Mutating a nanobody against a Prevotellaceae lipocalin-like domain-containing protein

The target, a lipocalin-like domain-containing protein from Prevotellaceae: MLSSTACSSDEETEKSEVFHYETTFLAHNWQISELYQRVGSLFIDVKEAPLSCHFNSDNIYFSETEEVNHFDDNGKVTQTTTENIPCGHYTYLVKGNKIQIDNQIFTITDNNGNLVLQNEDWKLVLVEN

The starting nanobody, numbered sequentially along the chain: QVQLQESGGGLVQAGGSLKLSCTASGLTVSLNAMGWFRQIARKKREFVASIRSSSGRTNYLDSVKGRFIISRDDAKNTLYLQMNSLKPEDTAVYYCAASRRSSAFFFFGDADYWGQGTQVTVSS

Backbone model:
């Protein structure tokens, strides 16, 4: 009866390290204020639109806000809308100062309450909403 | 409703050049990013080059930078990839891709629309 509830919470060392960052991720909705991609030896700013994410216990969810033009058959703009467009969702796992999102692993650092996720290819700066 | 159609693939000797085209039709909404991906046999599709509609900013896979040039003709709704100094390792099926989303296109390789692909074969 009660034994099944205890199995979902592991008391290992990894659980204590996950508590430090996983709890932080879950506590907030995040704006991604900076997004860089490594191109050769340089990280290049590739953020072109407002980008955000939020976490639940299983997944991270991304979305991007864009201005979208709508066209008639002659190619004339008939309406411009502001749309928050989901980017899908991905599984994640936090272990120590690492977070795996889908097939990529990032090192987490805390910079004055902002979280920086960085690996060899990408850098994201998360700012609480 | 949006359809992407690639053309310009073929067989070329190493050191040669090809120009790929991708024409978008059925546009009812703006596409904020377009780009090229390629699939080498038995491997995952990889990013090659991209261009953003508003800024004109381009990005390239490191191994093609300086050899490939992406460009766009907005009047014809056509995306191009000029491929120079081709090498056997550039042999792949090249896919045109487009997205309403600018940033996610690069981060996740996340595109709303994909073309059928065009084969590029570079012989030694």

All structures and binding effects here were predicted, and none were measured.

For the first variant, serine 30 to tryptophan in CDR1, we'd expect much weaker binding than for the starting design, which served as the parent. Ser30 had hydrogen-bonded to the backbone of the target's Asn69 and rested against Asn69 and Phe71. The variant could not be placed reliably on the target. A bulky indole may not fit where the two backbones run so close.

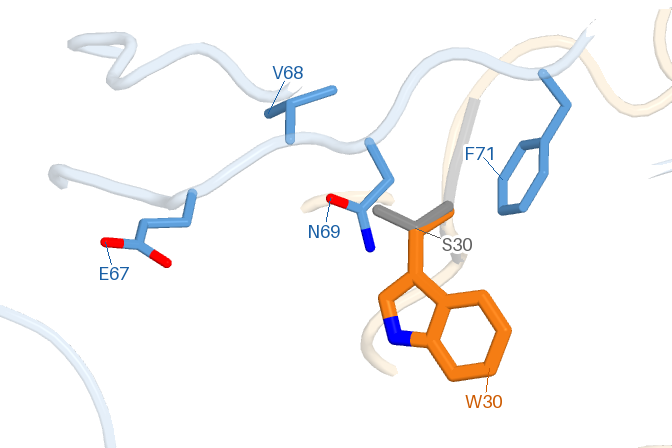
Serine 30 to tryptophan, with the old side chain in gray, the new one in orange, and the target's Glu67, Val68, Asn69 and Phe71 in blue. Throughout, dashed lines are the polar contacts of just the one model drawn; the text follows the consensus of the predictions, so the two can differ.

After serine 102 to lysine in CDR3, the modelled interface was plausibly less stable. Ser102 had lain against the target's Glu48 and hydrogen-bonded to Glu64 and Glu66 through its backbone, with another bond to Glu66. Lysine might seem a natural partner for these glutamates, but no dependable pose emerged. The site probably needs a short hydrogen-bonding group more than a positive charge.

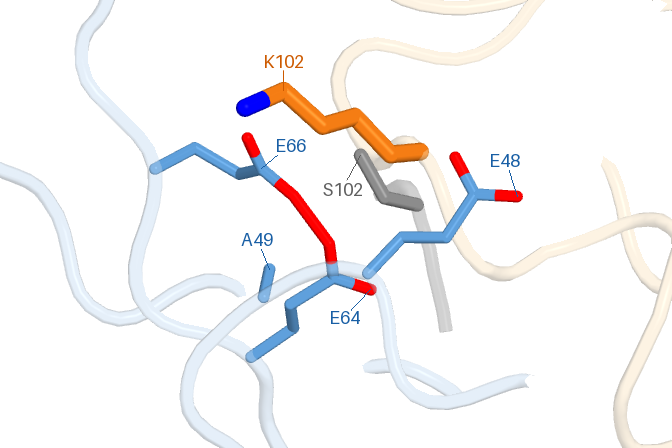
Serine 102 to lysine, with the target's Glu48, Ala49, Glu64 and Glu66.

Arginine 100 to tryptophan and aspartate 110 to tyrosine came together in CDR3, and the predicted consequence for complex formation was a large loss. Arg100 had formed a salt bridge with the target's Glu83 and leaned on Ile85, whereas Asp110 only grazed Cys87. Tryptophan cannot make that salt bridge, but with both mutations present and the pose uncertain, neither could be singled out.

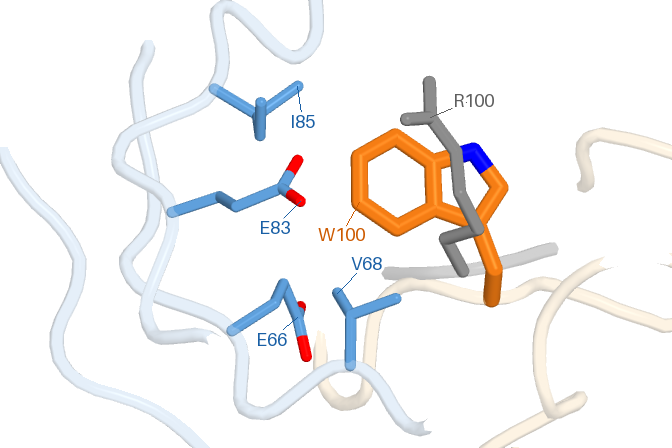
Arginine 100 to tryptophan, with the target's Glu66, Val68, Glu83 and Ile85.

With serine 102 to asparagine plus alanine 104 to valine, also in CDR3, we'd expect far weaker binding than the parent's. Ala104 had sat against the target's Cys87 and, like Ser102, hydrogen-bonded to Glu64 through its backbone. No convincing complex was found. Both replacements are larger, so either might have crowded the loop away from Glu64.

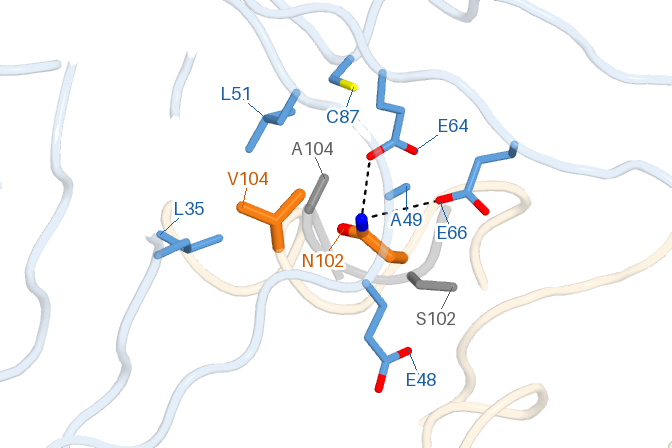
Serine 102 to asparagine and alanine 104 to valine, with target residues including Glu48, Glu64, Glu66 and Cys87.

Arginine 52 to tyrosine in CDR2 gave a modelled interface that was plausibly more stable. Both side chains lay against the target's Glu48, so the contacts did not explain the gain. Arg52 had made no salt bridge there, and a flat, less flexible ring may simply have been a better surface for the glutamate to rest on. This variant became the parent.

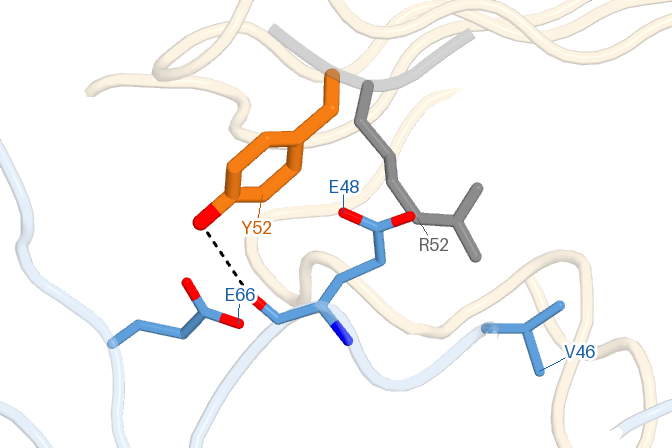
Arginine 52 to tyrosine, with the target's Val46, Glu48 and Glu66.

The next variant combined alanine 104 to valine with phenylalanine 108 to leucine in CDR3, and the prediction for complex formation was a large loss. In the new parent, Ala104 had no persistent target contact, while Phe108 nestled against the target's Phe62, Tyr90 and Ile101. The variant's pose was unresolved. Branching at 104 could have distorted the loop, and leucine could have filled the hydrophobic patch less well.

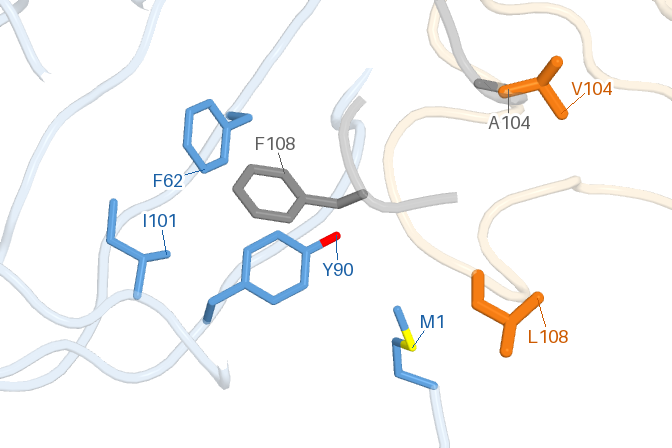
Phenylalanine 108 to leucine and alanine 104 to valine, with the variant laid onto the parent's pose beside the target's Met1, Phe62, Tyr90 and Ile101.

For serine 102 to glycine with serine 103 to glutamate, we'd expect binding well below the parent's. These CDR3 serines had hydrogen-bonded to the target's Glu64, and Ser102 also to Glu66. There was no trustworthy pose to inspect. Glycine removes a hydroxyl and loosens the backbone, while glutamate brings negative charge to an acidic site, so either could have hurt.

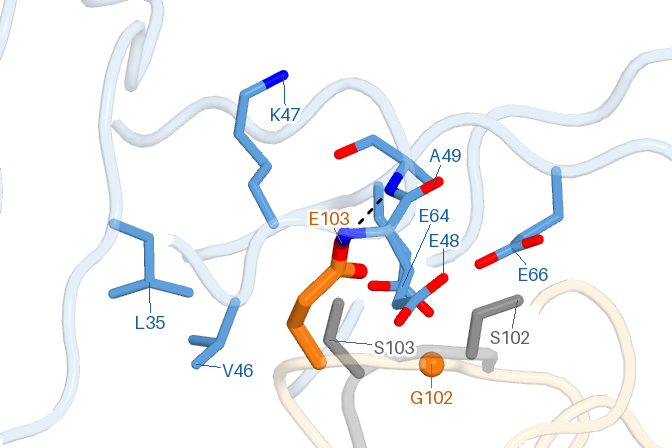
Serine 103 to glutamate and serine 102 to glycine, with target residues including Lys47, Glu48, Glu64 and Glu66.

Following arginine 100 to lysine, the interface was predicted to be less stable. In this parent, Arg100 had only rested on the target's Ile85. Lys100 kept that contact, reached Val68 and made a salt bridge with Glu83, so the contacts did not account for the loss. Keeping the charge was apparently not enough, perhaps because arginine's broad guanidinium group mattered too.

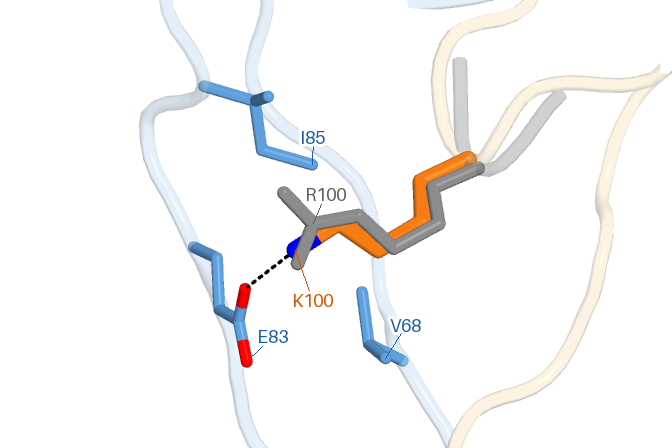
Arginine 100 to lysine, with the target's Val68, Glu83 and Ile85.

Phenylalanine 108 to leucine, now alone, had a loss in complex formation as its computed consequence. Leu108 met the target's Trp122 instead of Phe62, Tyr90 and Ile101, and the nanobody's neighboring Phe107 lost touch with the target's Leu35. That suggested the loop had settled differently in this background, leaving the aromatic patch uncovered.

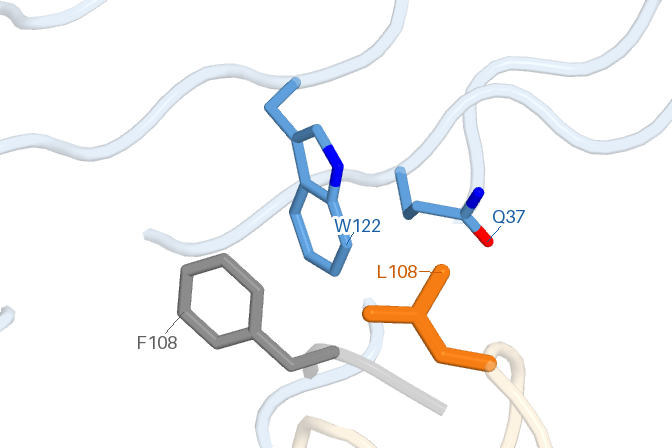
Phenylalanine 108 to leucine, with the parent laid onto the variant's pose beside the target's Gln37 and Trp122.

For serine 30 to histidine in CDR1 with arginine 101 to tryptophan in CDR3, we'd expect much weaker binding than the parent's. Ser30 had bonded to the target's Asn69 backbone, and Arg101 had lain along Ile85 and Cys87 while bonding to the Cys87 backbone. The complex could not be modelled with confidence. A ring at 30 again looked suspect, although Trp101 could equally have been responsible.

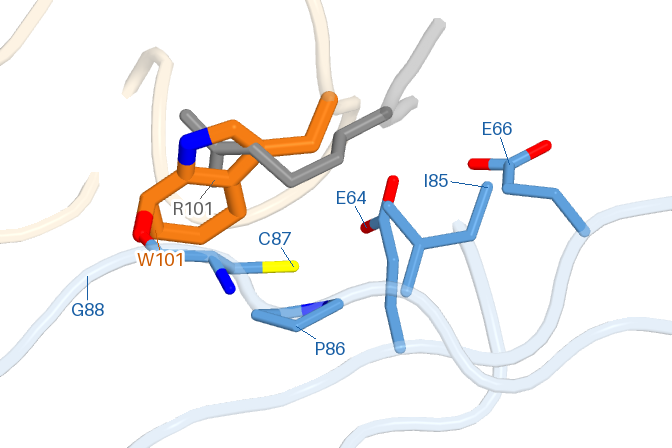
Arginine 101 to tryptophan, with target residues including Glu64, Ile85, Pro86 and Cys87.

After threonine 28 to serine in CDR1 and serine 103 to tyrosine, the modelled interface was plausibly as stable as before. Ser28 kept the backbone pairing with the target's Phe71, which needs no particular side chain. Tyr103 gave up serine's hydrogen bonds to Glu64 but spread across Leu35, Lys47, Glu48, Ala49, Leu51 and Glu64, bonding to the backbone of Glu48 and Ala49. The nanobody's Asn32 and Arg101 picked up packing, while Ser102 lost its contact with the target's Glu48. Gains and losses may have cancelled, and the parent was kept.

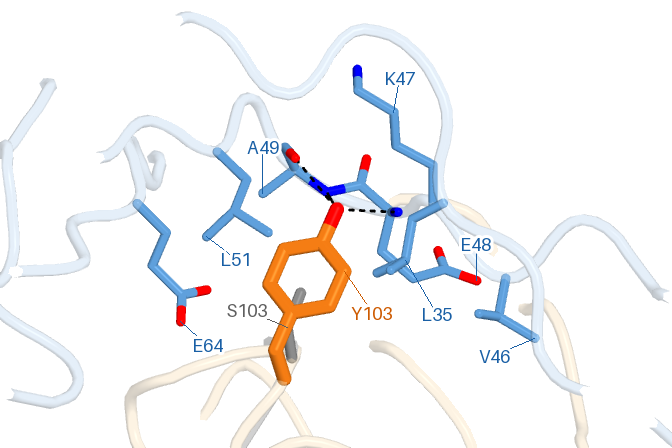
Serine 103 to tyrosine, with target residues including Leu35, Glu48, Ala49, Leu51 and Glu64.

Phenylalanine 106 to alanine was paired with phenylalanine 108 to leucine in CDR3, and the predicted effect on complex formation was a large gain. The nanobody's Phe106 had leaned on the target's Gln37, whereas Ala106 merely brushed Trp122. Leu108 now sat against Phe62 and Tyr90. Elsewhere, the nanobody's Arg57 gained a hydrogen bond to the target's Lys47 backbone, framework Asp62 gained one to the Gly40 backbone, and framework Lys65 met Val39. Hydrogen bonds from Asn32 to the target's Glu66 and from Ser103 to Glu64 were lost, though the Ser103 backbone still held Glu64.

Since Leu108 alone had been unfavorable in the same parent, adding Ala106 changed the result. Removing that ring may have let the loop and framework settle closer to the target. Ala106 was never tried alone, so whether leucine helped or was merely tolerated stayed open. Both mutations were carried forward in the new parent.

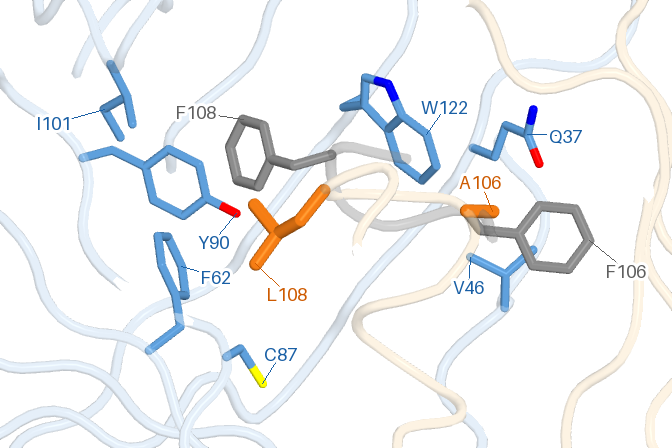
Phenylalanine 108 to leucine and phenylalanine 106 to alanine, with target residues including Gln37, Phe62, Tyr90 and Trp122.

With serine 103 to arginine, we'd expect far weaker binding than this parent's. Ser103 had touched the target's Leu51 and hydrogen-bonded to Glu64 and the backbone of Glu48 and Ala49. Arg103 stretched across Leu35, Lys47, Leu51 and Glu64, bonding to the Val46 and Ala49 backbone without forming a salt bridge. The nanobody's Asn32 gained hydrogen bonds, but the newly acquired contacts of Arg57, Asp62 and Lys65 vanished. Tyrosine had been tolerated in the earlier parent, so burying a charge beside leucines seemed a likelier problem than size alone.

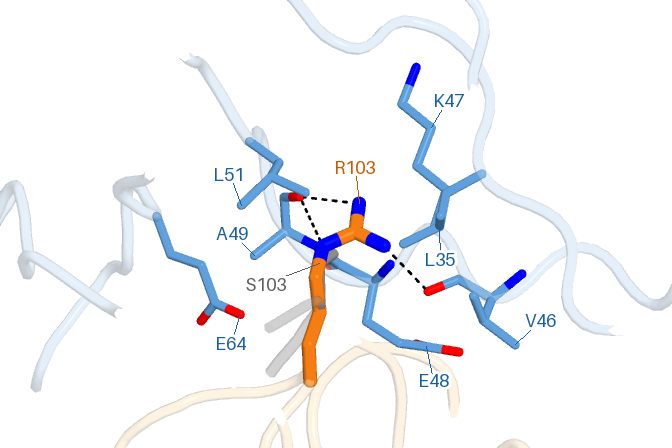
Serine 103 to arginine, with target residues including Leu35, Val46, Ala49, Leu51 and Glu64.

Phenylalanine 107 to valine in CDR3 left the modelled interface plausibly much less stable. Phe107 had occupied a hydrophobic pocket formed by the target's Leu35, Phe62, Phe106, Trp122 and Leu124. Val107 reached only Val46 and Trp122. The nanobody's Asn32 again gained hydrogen bonds, but the framework lost its hold on the target's Val39 and Gly40, and Arg100 left Val68. Valine was probably too short to anchor the loop.

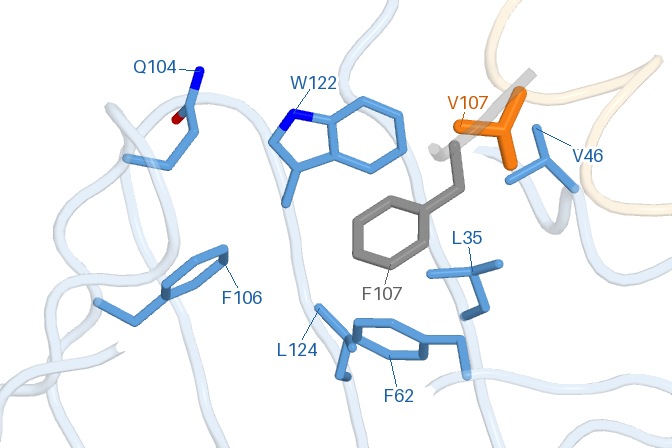
Phenylalanine 107 to valine, with target residues including Leu35, Phe62, Phe106, Trp122 and Leu124.

For serine 102 to alanine together with serine 103 to phenylalanine, the computed consequence was a large loss in complex formation. Ala102 kept its contacts with the target's Glu48 and Glu64 but lost the hydrogen bonds to Glu66. Phe103 settled against Leu35, Leu51 and Phe62 and still bonded to Glu64, but no longer to the Glu48 and Ala49 backbone. The nanobody's Asn32 and Arg57 gained some packing, while Arg57 lost its bond to the target's Lys47 and the framework left Val39 and Gly40. Added hydrophobic contact apparently could not make up for this, though the two mutations were not separated.

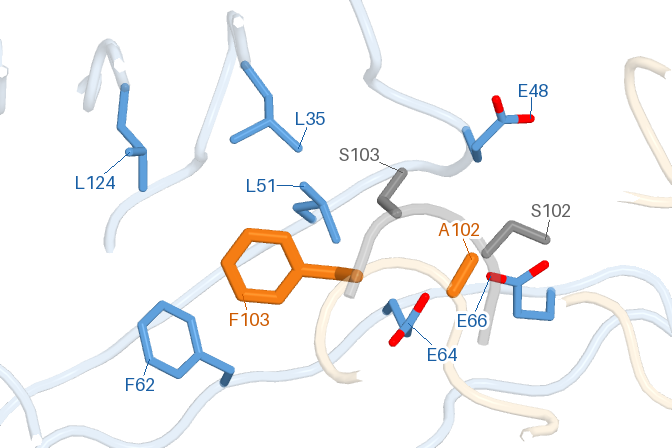
Serine 103 to phenylalanine and serine 102 to alanine, with target residues including Leu35, Leu51, Phe62, Glu64 and Glu66.

For arginine 100 to glutamate, we'd expect binding to be much weaker than the parent's. Here Arg100 had lain on the target's Val68 and Ile85 and formed a salt bridge with Glu83. Glu100 made no lasting contact, presumably repelled by Glu83. The nanobody's Ser30 also lost its packing against the target's Asn69, and the framework contacts with Val39 and Gly40 disappeared.

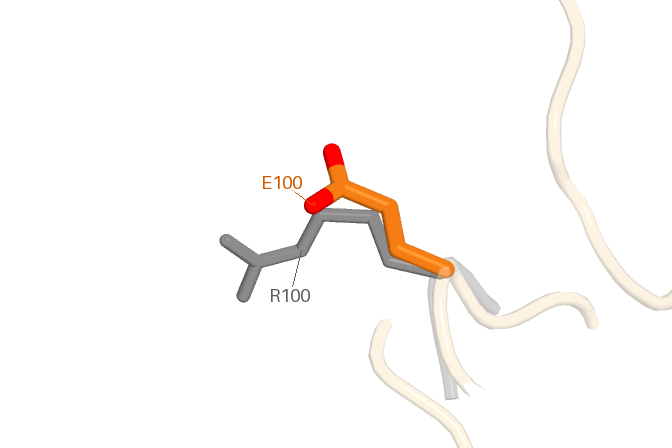
Arginine 100 to glutamate, with the parent laid onto the variant's pose and no target residue near enough to draw.

The best design overall carried arginine 52 to tyrosine, phenylalanine 106 to alanine and phenylalanine 108 to leucine. It was predicted to bind far better than the starting nanobody, with a confidently modelled interface.

Its sequence: QVQLQESGGGLVQAGGSLKLSCTASGLTVSLNAMGWFRQIARKKREFVASIYSSSGRTNYLDSVKGRFIISRDDAKNTLYLQMNSLKPEDTAVYYCAASRRSSAFAFLGDADYWGQGTQVTVSS

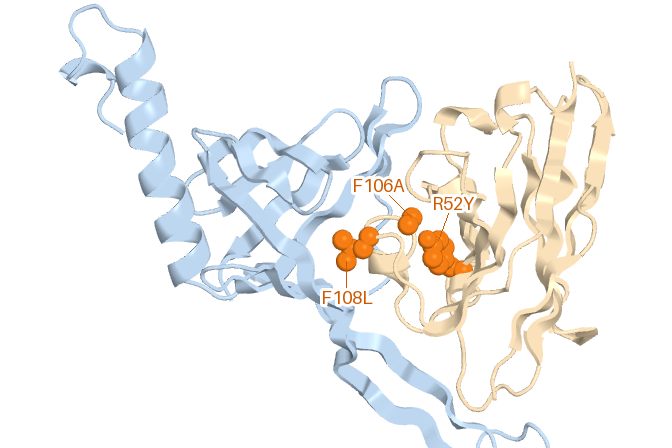
The whole final complex, with the target in pale blue, the nanobody in pale orange and the side chains that differ from the start as orange spheres.

For this target, the predictions favored a CDR3 with a large aromatic anchor, Phe107, in the pocket around the target's Leu35, Phe62 and Trp122. Beside it, they favored alanine at 106 paired with leucine at 108, which covered the target's Phe62 and Tyr90. They preferred arginine at 100, near the target's Glu83 and Ile85, and every variant altering Arg101 or the small Ser102, Ser103 and Ala104 did worse, apart from the one carrying Tyr103. That short stretch hydrogen-bonded to the target's Glu64 and Glu66.

Outside CDR3, the predictions favored a small serine at 30, where CDR1 paired with the target's Asn69 and Phe71 backbone, and tyrosine at 52 against Glu48, which Ser55 and Arg57 also held. The framework contacts with the target's Val39 and Gly40 accompanied the best result and looked worth preserving. The changes to avoid, on these predictions, were bulk at 30, replacing Ser102, charge at 103, reversing the charge at 100, shrinking Phe107, and introducing Leu108 while the nanobody still had Phe106.